Target, Phage Tail Protein X from Negativicutes: MVDTYTTRSGDTWDLIAYEQMGDCRYVDLLIDANRAHVHTGIFAAGTVLAIPPIPIDGRTKNLPPWRR

Starting minibinder: SVRVEEIYIGNAENVSPELLQRILDAALDLLRAGALYGEYIFIDKNGKEHIIIVNVGVPEGDAIVKTFVIYDPKTDELFVIHIKYVEQ

Computed backbone of the complex, before any changes:
């Protein structure tokens, strides 16, 4: 699990969550770890984000229907 | 054109049903208008500003899941709307 991620031009929160955390459902967790950047609609290259650990248990039970 | 298959709303337990419905309608309008990404300002009925952050969308089988982050800069609270849709 990568502890940090440096953005590429054109990244958005869902894309980063999808590629770095495995699923866009983790967007809120990702933003919560990086609140200084919450206003960002699309990233430029070079922003360093923290990639929080993925919850092992309870989060999978609350997946959107298409992820069950 | 797009066909919306499913909508999932997260972290919205403290959002009024009226506000949630209006923001969902705005998100659907943005989706149907082809919005790719960006920040949009939504003004609720009390004049309060909410930031709608439109994400580019990620694949889910034959569909795309588009995520809208709704952020209140005064309270630092946010919730999310995921819309799964198929392009036709």
């Amino acid at each position: 699990m990568v502890d940090t991620y440096t953005t590429r031009s054109g990244d958005t929160w869902d894309l980063i969550a999808y590629e770095q955390m495995g699923d866009c459902r983790y967007v809120d967790l990702l933003i919560d770890a990086n609140r200084a950047h919450v206003h960002t609609g699309i990233f430029a290259a070079g922003t360093v984000l923290a990639i929080p650990p993925i919850p092992i248990d309870g989060r999978t039970k609350n997946l959107p229907p298409w992820r069950r | 054109s797009v066909r919306v298959e499913e909508i999932y709303i997260g972290n919205a337990e403290n959002v009024s049903p009226e506000l949630l419905q209006r923001i969902l309608d705005a998100a659907l309008d943005l989706l149907r208008a082809g919005a790719l990404y960006g920040e949009y300002i939504f003004i609720d009925k009390n004049g309060k500003e909410h930031i709608i952050i439109v994400n580019v969308g990620v694949p889910e089988g034959d569909a795309i899941v588009k995520t809208f982050v709704i952020y209140d800069p005064k309270t630092d609270e946010l919730f999310v709307i995921h819309i799964k849709y198929v392009e036709q």

All structures and binding outcomes described here were predicted by computation rather than measured.

## Variant 1: D76W

Binder residue D76, on strand 6, met target R35 through a salt bridge, a backbone hydrogen bond and packing. Its replacement with tryptophan was predicted to diminish binding relative to the starting design. No reliable bound structure emerged, but loss of the charge pair was a plausible cause.

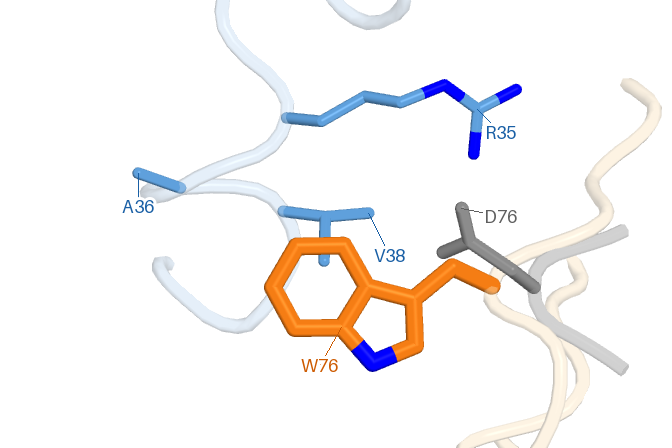
D76W near target R35, A36 and V38, with the old side chain in gray, the new one in orange and target residues in blue. These views use one predicted model apiece and draw its polar contacts as dashes; only those that persist from model to model count as bonds in the text.

## Variant 2: D76S

The same partner of target R35 was changed to a small, polar serine. The predicted effect was negative, and the binder could not be placed with confidence. Since large and small neutral residues both fell short, charge probably mattered more than size.

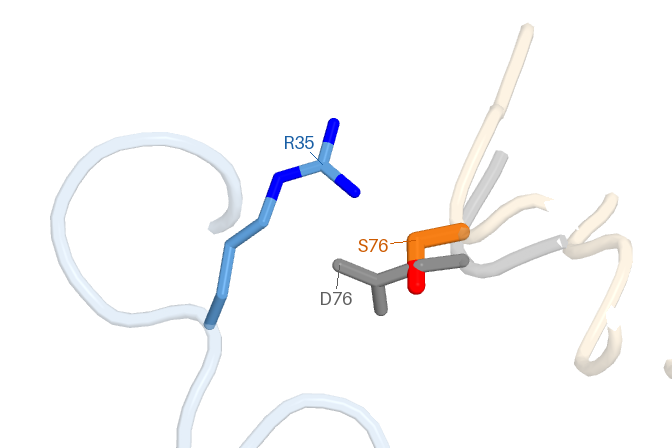
D76S beside target R35.

## Variant 3: V58I

On binder strand 4, V58 rested against target D14, L15, Y18 and C24. Isoleucine here was predicted to boost binding, and this variant became the best design so far. I58 kept the same neighbors, perhaps filling the space between them better with its extra carbon. Binder V56 gained a backbone hydrogen bond to target D14 and binder E60 a salt bridge to target R25, while binder P59 left target Y18.

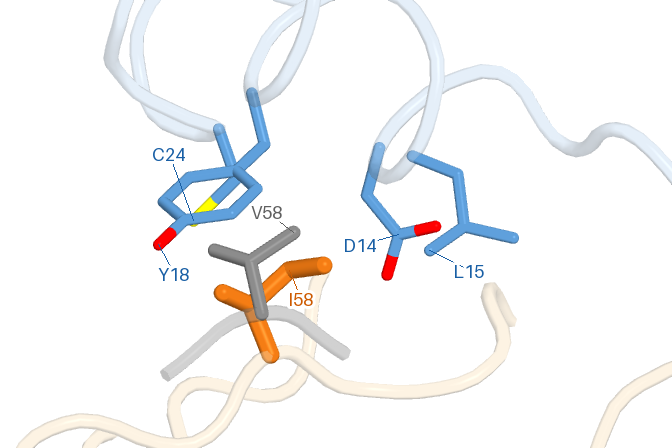
V58I among target D14, L15, Y18 and C24.

## Variant 4: I9H/T67F

Binder I9, on strand 1, had no persistent target contact, whereas T67, on strand 5, touched target V27. The double variant was expected to be a much weaker binder than the V58I design. Its binding geometry was uncertain. Phenylalanine may have crowded the interface, but the two replacements were not separated.

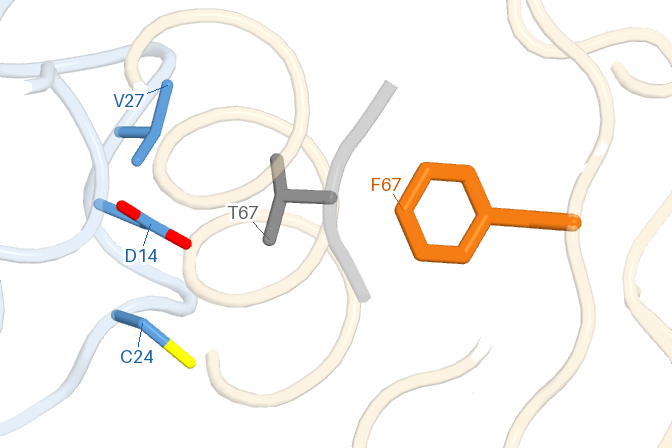
T67F overlaid on the earlier design's pose, near target D14, C24 and V27.

## Variant 5: N55R

The binder's loop residue N55 hydrogen-bonded to the backbone of target W13 and D14 and lay against D14. Arginine had a large negative predicted effect. No dependable complex was obtained; the longer side chain probably could not reproduce the short amide's hydrogen bonds.

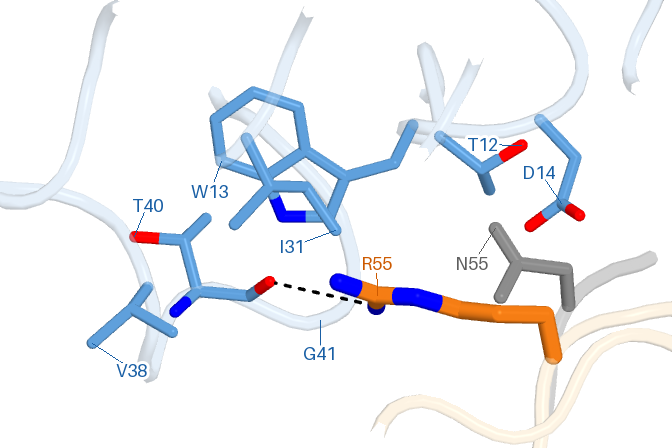
N55R with nearby target residues, including T12, W13 and D14.

## Variant 6: V80E

V80, on binder strand 6, sat against target D28. With glutamate there, the design was predicted to bind far more weakly. Its placement was unresolved, but confining a longer, charged group where a compact nonpolar one had fitted was probably costly.

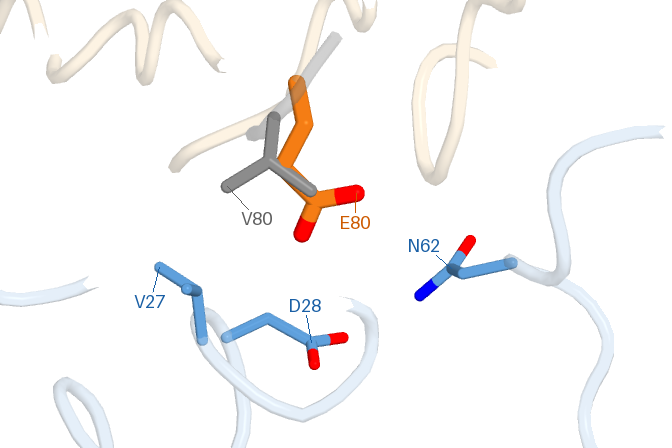
V80E near target V27, D28 and N62.

## Variant 7: I9E

Glutamate replaced binder I9, which lacked a consistent partner on the target. Predicted binding was essentially unchanged, and the replacement was not kept. E9 likewise made no lasting contact, which may explain the tolerance. Binder E6, V65 and K84 gained contact with target W66, while binder E60 lost its salt bridge to target R25.

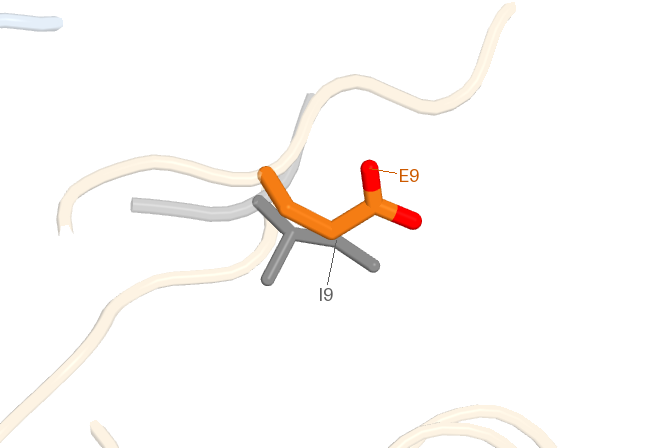
I9E, with no target residue close enough to be drawn.

## Variant 8: V80K

Lysine took the place of binder V80, next to target D28. This was predicted to diminish binding sharply, and no trustworthy pose was found. With both charges disfavored, repulsion from target D28 could not be the shared explanation; the position more likely needed a small nonpolar side chain.

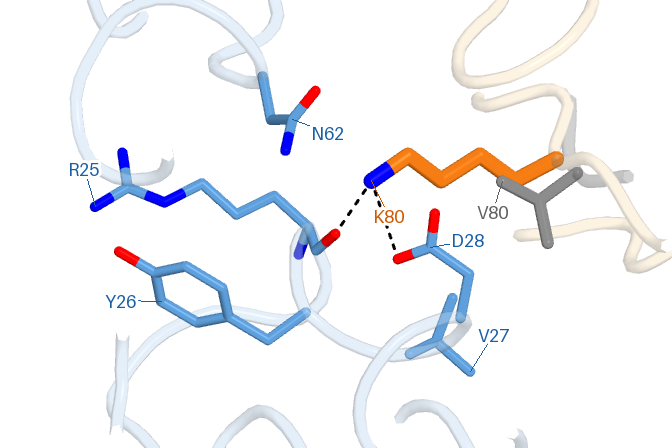
V80K near target R25, Y26, V27, D28 and N62.

## Variant 9: E60Q

Binder E60, on strand 4, formed a salt bridge with target R25 but also lay near the like-charged target D23. The glutamine variant was expected to be a weaker binder. Q60 only grazed target W66, suggesting that relief from repulsion did not repay the lost salt bridge.

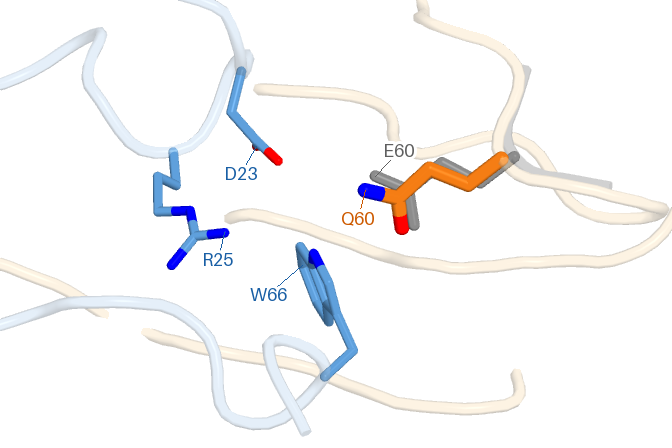
E60Q with target D23, R25 and W66.

## Variant 10: L78Y

L78, on binder strand 6, contacted only target I31. Tyrosine had a large positive predicted effect, making V58I/L78Y the best design so far. Y78 lay across target D28, I31, D32, R35 and V38, hydrogen-bonding to D32 and the backbone of D28. A side chain able to make polar interactions probably suited this charged surface better than leucine. Binder I53 and N55 gained packing against target G41 and T12, respectively, while binder T67 lost contact with target V27.

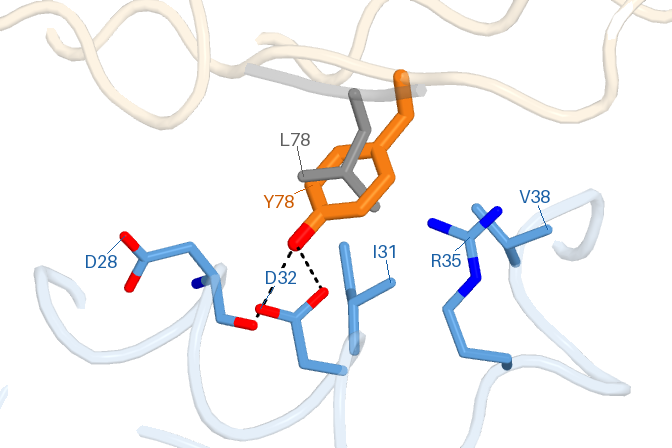
L78Y against target D28, I31, D32, R35 and V38.

## Variant 11: Y8L/Y78D

Binder Y8, on strand 1, touched target R25 and W66, while Y78 spanned the target patch around D32. Replacing both left predicted binding about level, and the tyrosines were retained. L8 kept only the R25 contact. D78 touched target V38 and formed a salt bridge with target R35, despite the like charge of D32 nearby, and binder E6 paired with target R25. These salt bridges may have offset the lost aromatic contacts, although neither replacement was tested alone.

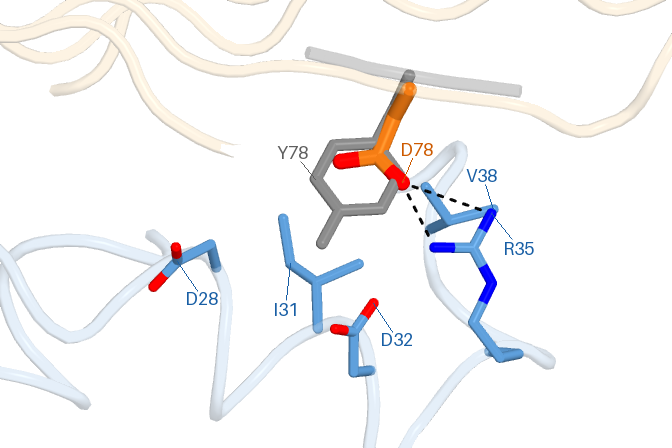
Y78D with target D28, I31, D32, R35 and V38.

## Variant 12: N11D

N11 occupied a binder loop without regularly touching the target. The predicted effect of aspartate was neutral, and it was not carried forward. Although a few contacts shifted elsewhere, D11 also stayed off the interface, where its charge presumably mattered little.

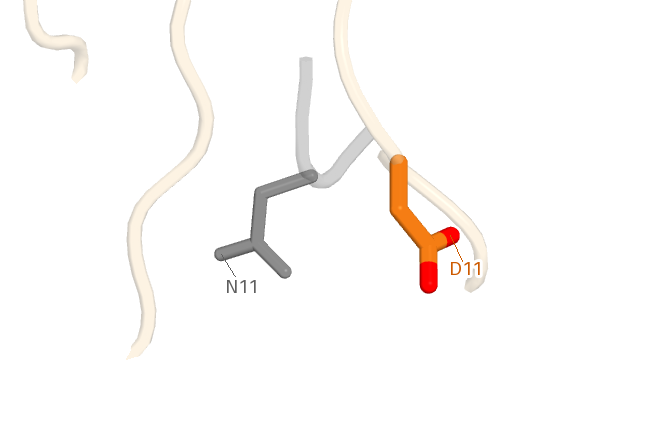
N11D, with no target residue near enough to appear.

## Variant 13: I58R

Arginine replaced binder I58, which nestled among target D14, L15, Y18 and C24. The variant was predicted to bind much more weakly. R58 reached only Y18, and binder Y8 and H82 lost contact with target R25. The partly hydrophobic site apparently preferred a branched aliphatic residue to a long, charged one.

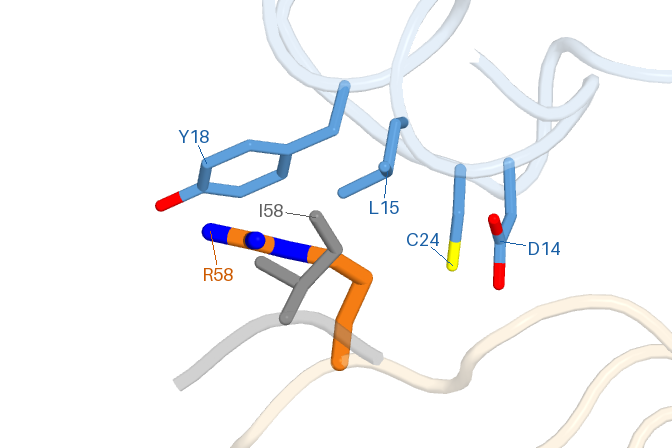
I58R among target D14, L15, Y18 and C24.

## Variant 14: Y8W

Binder Y8, lying against target R25 and W66, was enlarged to tryptophan. The variant was expected to bind about equally well, so tyrosine stayed. W8 touched the same residues, suggesting that the larger ring added little.

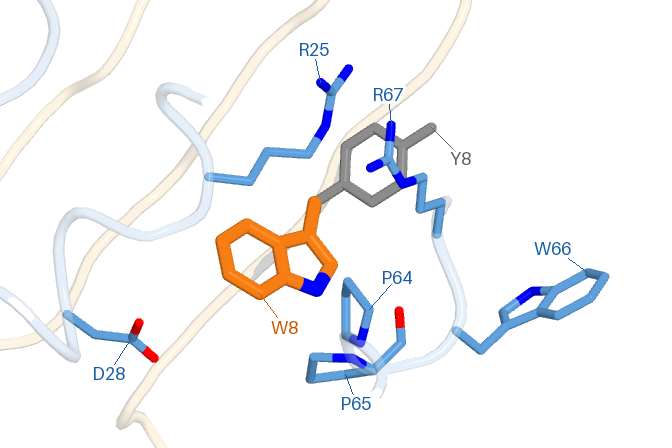
Y8W with nearby target residues, including R25 and W66.

## Variant 15: E60R

This replacement reversed the charge of binder E60, which paired with target R25 and sat close to target D23. Predicted binding held steady, and glutamate was retained. R60 formed a salt bridge with D23 instead and touched target W66, while binder Y8, H82 and K84 no longer engaged target R25. Given the glutamine result, either charge seemed acceptable because each could find a partner.

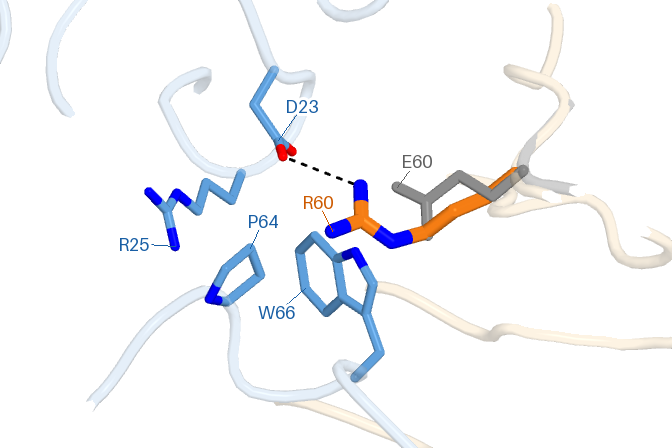
E60R near target D23, R25, P64 and W66.

## Variant 16: G10K/Y37P

Binder G10, on strand 1, had no stable target contact, and the binder's loop residue Y37 leaned on target I42. Together, the replacements were predicted to boost binding over V58I/L78Y, and both were kept. K10 formed a salt bridge with target D28 and a hydrogen bond to the backbone of target R25, while P37 still touched I42. Binder I53 gained contact with target H39, and binder T67 and V80 with target V27. The lysine's interactions offered a plausible explanation, but proline may also have stiffened the loop, and neither was isolated.

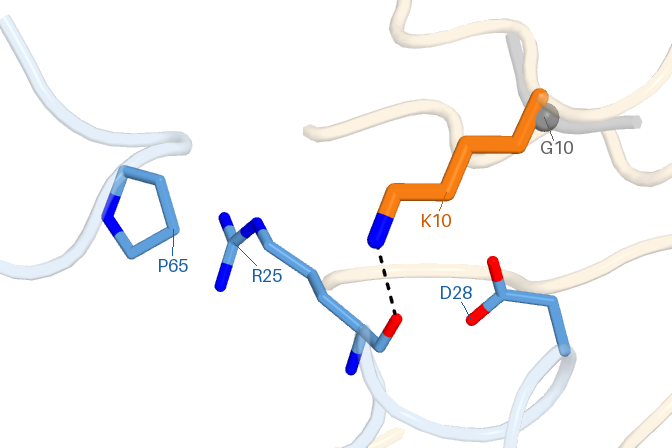
G10K near target R25, D28 and P65.

## Overall best design

The best design carried G10K/Y37P/V58I/L78Y and was predicted to bind far more tightly than the starting design, with a confidently modelled interface.

Final sequence: SVRVEEIYIKNAENVSPELLQRILDAALDLLRAGALPGEYIFIDKNGKEHIIIVNVGIPEGDAIVKTFVIYDPKTDEYFVIHIKYVEQ

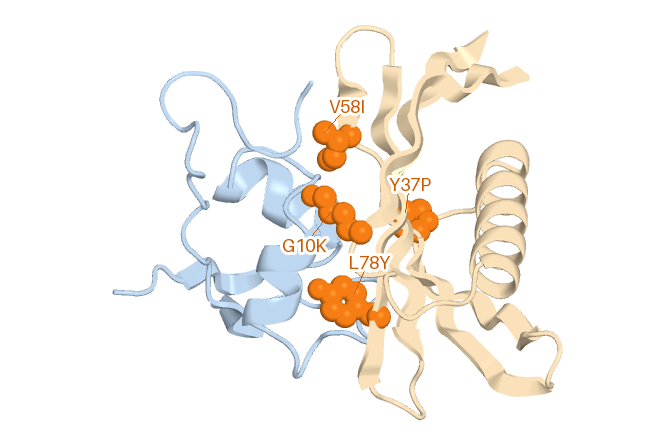
The final complex, with the target in pale blue, the binder in pale orange and side chains that differ from the start as orange spheres.

## What the target wants from a binder

The predictions favored a branched hydrophobic residue at binder position 58, with isoleucine the best tried, against target L15, Y18 and C24. They also favored asparagine at binder position 55 for hydrogen bonds to the target backbone, aspartate at 76 opposite target R35, and a compact nonpolar residue at 80. Binder position 78 appeared to benefit from polar interactions, supplied by tyrosine or, alongside Y8L, by aspartate. Position 60 accepted either charge, and lysine at 10, facing target D28, was favored in combination with proline at 37.

Binder positions 8, 9 and 11 tolerated the single replacements tried. The predictions argued against arginine at 55 or 58, either charge at 80, neutral replacements at 60 or 76, and the I9H/T67F pair.